# Swap by swap: a nanobody against RsfS

Our target was the bacterial ribosomal silencing factor RsfS.

Target sequence: MKEAKVRTGSAEADNAAISMECARSLDEKKAEGIVLLDLRRVNSYFDYFLIATGNSRVHCRSLARELQRVMIGKGVRSHNRPDYDSGWIVIDFGGLIVHIFTSETRDYYQLEKLWGDGDRLSY

Starting nanobody: QVQLVESGGGLVQPGGSLRLSCAASGFTFRHHAMSWVRQAPGEGFEWVSSILPGGVTFDGDSAKGRFTTSRDDAKNTLYLQMSNLQPEDTGVYYCATGGKFTRGGDYDSWGQGTQVTVSS

Every structure and outcome you will meet was computed, not measured.

## Variant 1: H31F/V56L

Let's begin with the binder's H31, in CDR1, which grazed target D83, S86 and Y109, and V56, in CDR2, which rested on target F46 and V90. H31F/V56L left predicted affinity about as it was, so the starting design remained the incumbent. F31 settled against target D83 and S86, and L56 added target I97, to no evident benefit.

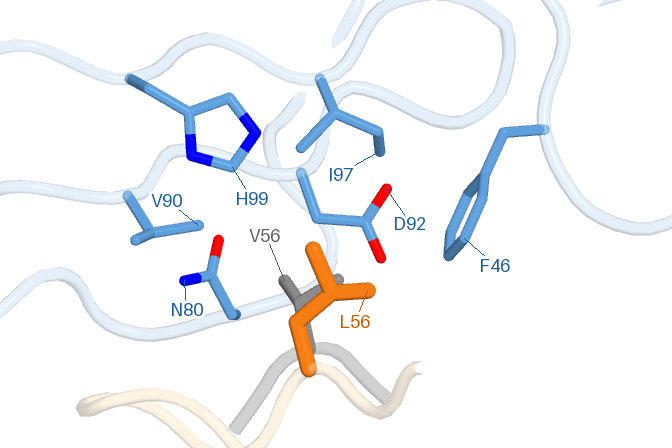
V56L near target F46, V90 and I97, with the old side chain gray, the new one orange and target residues blue. Each close-up shows one of several predicted models, with close polar atoms joined by dashes; some don't hold up in repeat predictions, and the text doesn't count them.

## Variant 2: L52I/P53S

In CDR2, L52 and P53 both leaned on target W88, with L52 also reaching V90. Grafting L52I/P53S onto the incumbent loosened its modelled grip, and the pair was dropped. No reliable pose emerged; perhaps branching at 52 or losing proline's rigidity spoiled the fit against W88.

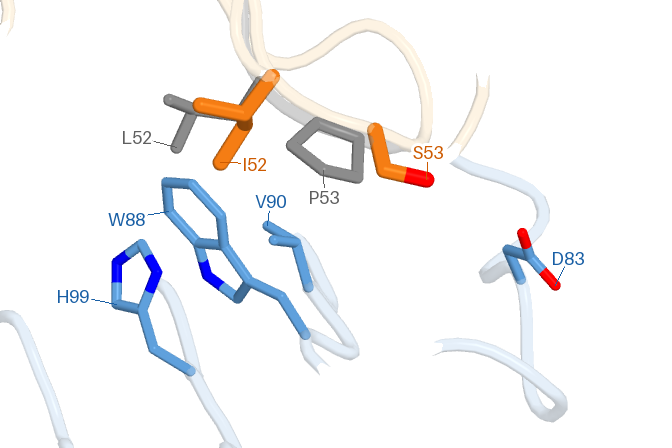
L52I/P53S laid onto the incumbent's pose, near target W88 and V90.

## Variant 3: A33D/G54R

CDR1's A33 touched target W88 and hydrogen-bonded through its backbone to Y109, while the backbone of CDR2's G54 bonded to target N80. A33D/G54R was predicted to make the binder less sticky, and the incumbent stayed. The variant's placement was uncertain, but these small residues may leave no room for larger, charged ones.

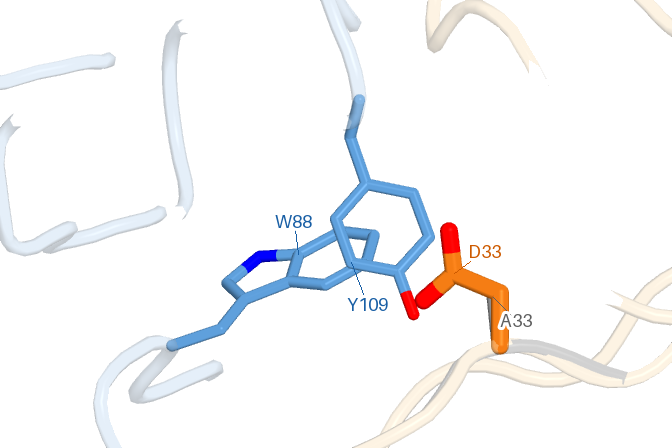
A33D laid onto the incumbent's pose, beside target W88 and Y109.

## Variant 4: G98R/G99D

Now to CDR3, where both glycines brushed target Y108, and G99 also Y109. Computed binding for G98R/G99D was worse, so neither swap was kept. Without a dependable structure, we can only suspect that the loop needed glycine's smallness or flexibility.

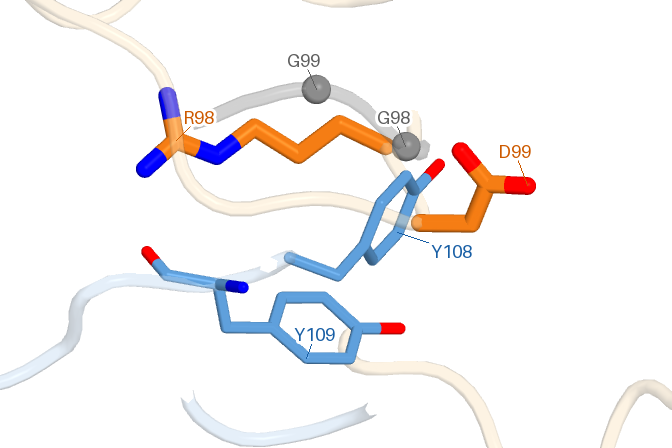
G98R/G99D laid onto the incumbent's pose, beside target Y108 and Y109.

## Variant 5: K100F/R103G

Further along CDR3, K100 lay against target Q110, while R103 had no lasting partner. K100F/R103G improved predicted affinity and became the incumbent. Yet F100 only skimmed target Y109 and Q110, and G103 held no steady contact, so the contacts did not explain the gain.

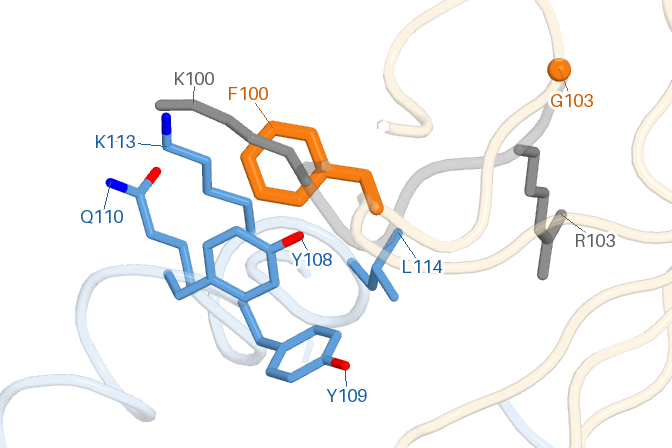
K100F/R103G with target Y109, Q110 and K113.

## Variant 6: F58P/G98D

CDR2's F58 sat against target F46 and F49, and CDR3's G98 grazed target Y108. Adding F58P/G98D greatly loosened the modelled grip, and the incumbent held. The pose was unresolved. Proline may have disrupted the backbone and greasy packing, or aspartate may have crowded CDR3.

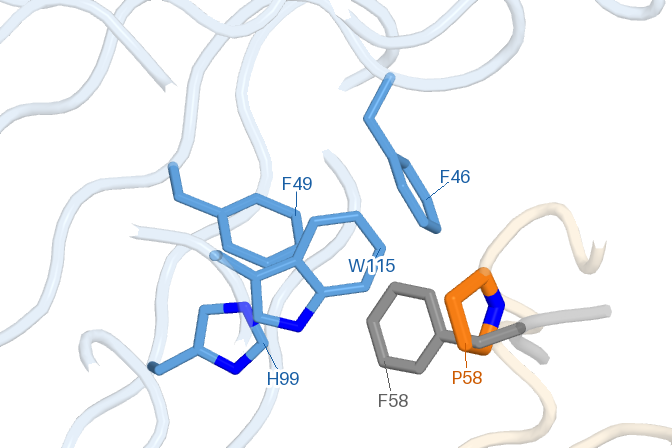
F58P with target F46, F49 and W115.

## Variant 7: V56I/D108S

Binder V56 now touched target N80 and V90, and CDR3's D108 hydrogen-bonded to target Y108. V56I/D108S rendered the binder far less sticky in the prediction and was discarded. S108 kept that bond, and I56 met target F46, V90, D92 and I97, but binder G54 lost its backbone bond to target N80. A shifted CDR2, or the missing charge at 108, could have been responsible.

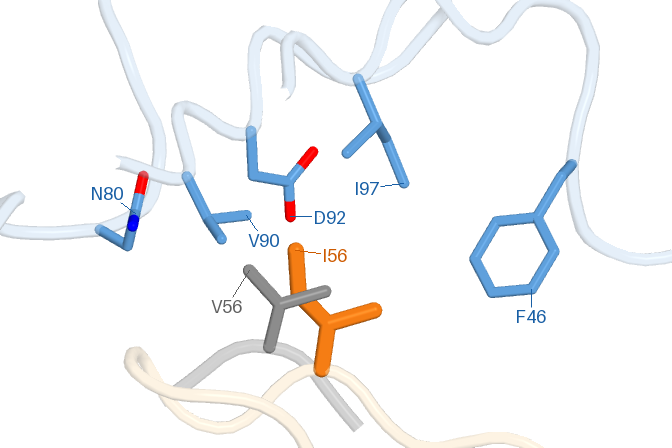
V56I among target F46, N80, V90, D92 and I97.

## Variant 8: G55S

Here was a lone swap, at a CDR2 glycine with no stable target contact. Expected binding for G55S was better, making it the incumbent. Serine found no steady partner either, although binder F100 gained contact with target W88. The benefit was presumably indirect, perhaps through loop shape.

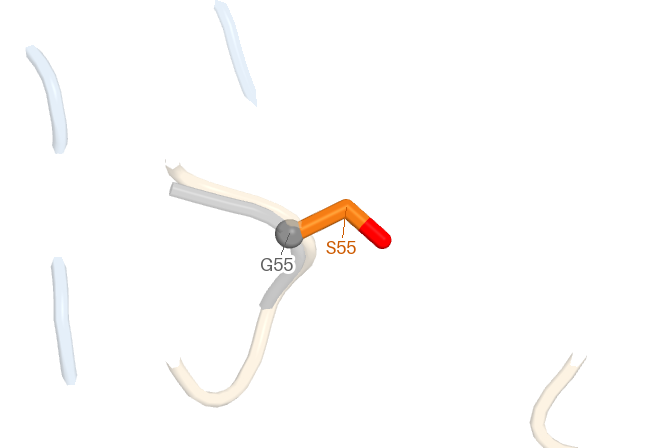
G55S, with no target residue close enough to draw.

## Variant 9: R30A/P53Y

CDR1's R30 formed a salt bridge with target D83, and CDR2's P53 rested on target W88. R30A/P53Y sharply weakened predicted affinity and was set aside. There was no trustworthy pose to inspect, but alanine cannot form that bridge, and tyrosine may have fitted poorly in proline's place.

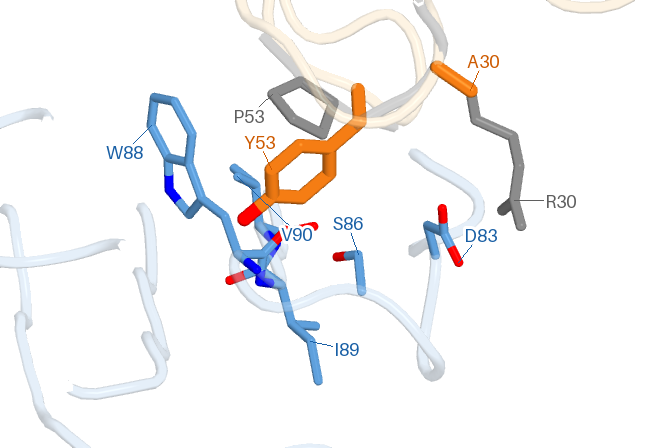
R30A/P53Y laid onto the incumbent's pose, near target D83 and W88.

## Variant 10: F100I/F101V

By now, CDR3's F100 nestled among target W88, Y109, L111 and L114, with its neighbor F101 against target W115. Introducing F100I/F101V loosened the computed grip, leaving the incumbent in place. I100 kept those partners except L114, V101 traded W115 for L114, and binder H32 lost its hydrogen bond to target Y109. Removing both rings probably left this hydrophobic patch less well covered.

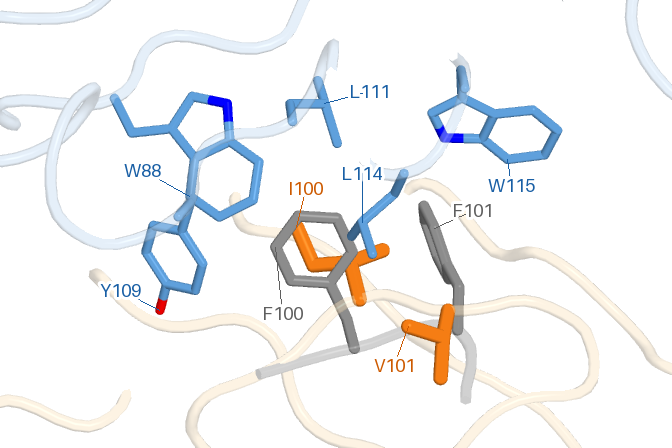
F100I/F101V among target W88, Y109, L111, L114 and W115.

## Variant 11: H31N/F100I

Binder H31 leaned on target S86, and binder F100 occupied that same hydrophobic patch. H31N/F100I was predicted to make the binder stickier, and both swaps were carried forward. N31 hydrogen-bonded to target S86 and the backbone of G87, while I100 retained only L114. Binder H32 and P53 gained packing against target Y108 and V90 respectively, though binder D73 approached the like-charged target D83. The new hydrogen bonds plausibly outweighed the losses, but H31N was never tested alone.

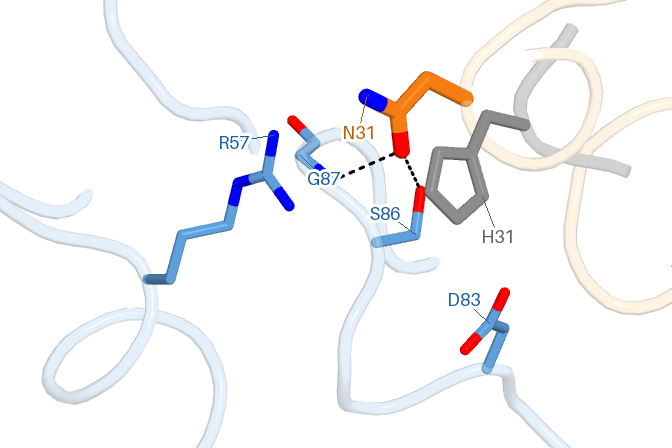
H31N beside target D83, S86 and G87.

## Variant 12: N31L/H32V

In CDR1, N31 held those new bonds, while H32 touched target Y108 and Y109 and hydrogen-bonded to the latter. Modelled binding for N31L/H32V was worse, so the incumbent stood. L31 merely rested on target S86, and V32 hardly reached Y109. New CDR3 contacts apparently could not replace the lost polar bonds.

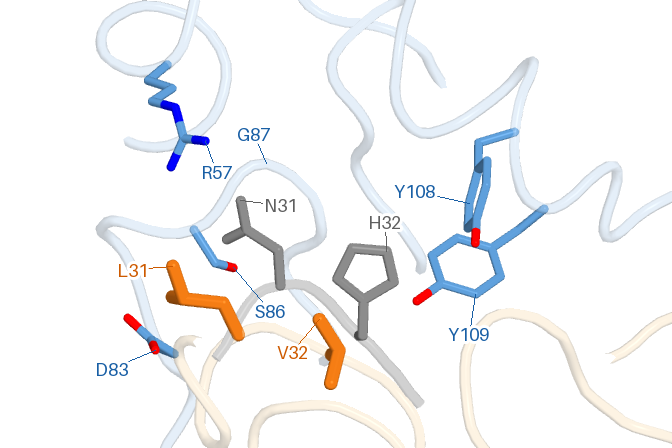
N31L/H32V with target S86, G87, Y108 and Y109.

## Variant 13: V56S/F101Y

Binder V56 lay against target N80, V90 and D92, and binder F101 against target W115. V56S/F101Y greatly weakened expected affinity and went no further. The model could not place it reliably. Both swaps introduced hydroxyls, which may have suited these largely nonpolar contacts poorly.

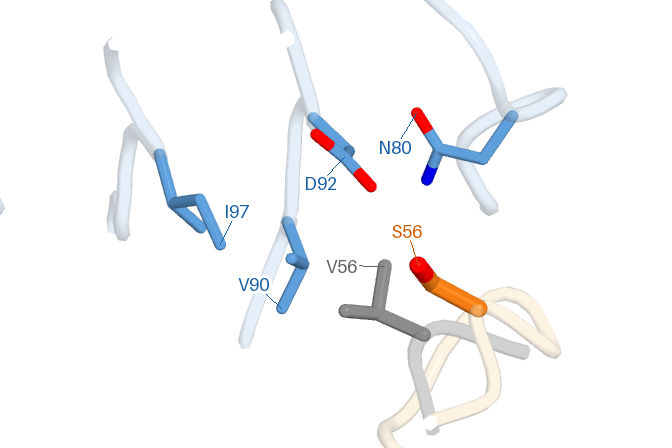
V56S with target N80, V90 and D92.

## Variant 14: R30K/G98F

Recall that binder R30 bridged to target D83, while binder G98 skimmed target Y108 and Y109. Grafting on R30K/G98F loosened the predicted grip severely, and the incumbent remained. K30 preserved the bridge and F98 met Y109, but binder N31 lost its bond to target G87, and target W115 touched binder F58 instead of F101. Bulk at 98 may have displaced the loops.

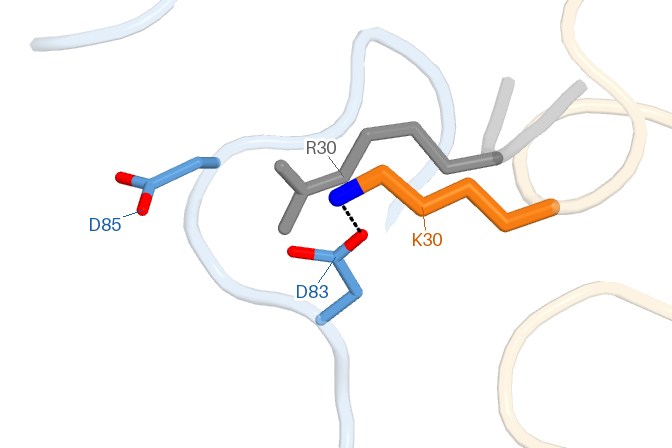
R30K near target D83 and D85.

## Variant 15: H32P/V56L

Binder H32 still engaged target Y108 and Y109, and binder V56 touched target N80, V90 and D92. H32P/V56L made the modelled binder much less sticky and was rejected. L56 kept the same partners, but P32 only grazed Y109. Binder N31 exchanged its bonds to target S86 and G87 for one to D83, and binder F29 met both tyrosines. This suggested that proline had rearranged CDR1.

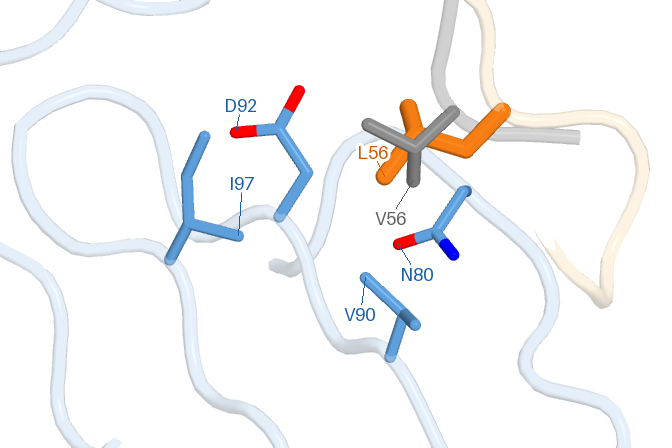
V56L beside target N80, V90 and D92.

## Variant 16: F58M/I100W

CDR2's F58 touched target F46, and CDR3's I100 touched target L114. F58M/I100W improved predicted affinity and became the incumbent. M58 kept F46, while W100 spread across target F46, F49, L111, L114 and W115. Binder F101 gained target Y45, though binder A33 lost packing against target Y109. Tryptophan's broad ring probably filled the hydrophobic patch better, although methionine's share could not be separated.

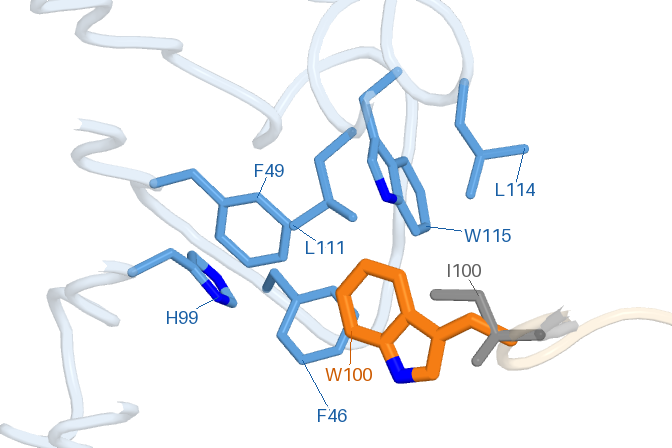
I100W among target F46, F49, L111, L114 and W115.

## What this target wants

The best design carried H31N/G55S/F58M/K100W/R103G. It was predicted to bind far better than the start, with a confidently modelled interface.

Final sequence: QVQLVESGGGLVQPGGSLRLSCAASGFTFRNHAMSWVRQAPGEGFEWVSSILPGSVTMDGDSAKGRFTTSRDDAKNTLYLQMSNLQPEDTGVYYCATGGWFTGGGDYDSWGQGTQVTVSS

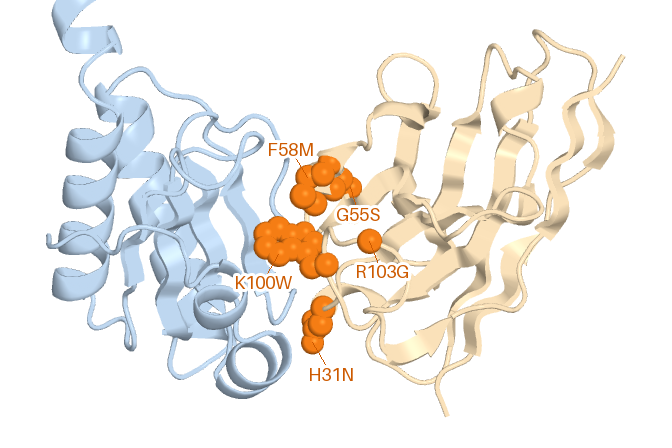
The final complex, with the target pale blue, the binder pale orange and side chains changed from the start as orange spheres.

So what should you take home? The predictions favored a large aromatic at binder position 100, facing the target's hydrophobic patch around F46, L111 and W115, supported by phenylalanine at 101 and a nonpolar side chain at 58. In CDR1 they favored polar partners: R30 for target D83, N31 for target S86 and G87, and H32 for target Y109.

Around target W88 and V90, they favored keeping the binder's nonpolar A33, L52, P53 and V56, along with G54 and its backbone bond to target N80. Serine at binder position 55 helped without a steady contact.

They disfavored variants that replaced binder G98, put proline at 32 or 58, brought charge to 33 and 54, or stripped CDR1's hydrogen bonds. Those swaps came in pairs, so the blame on any single one remains an inference.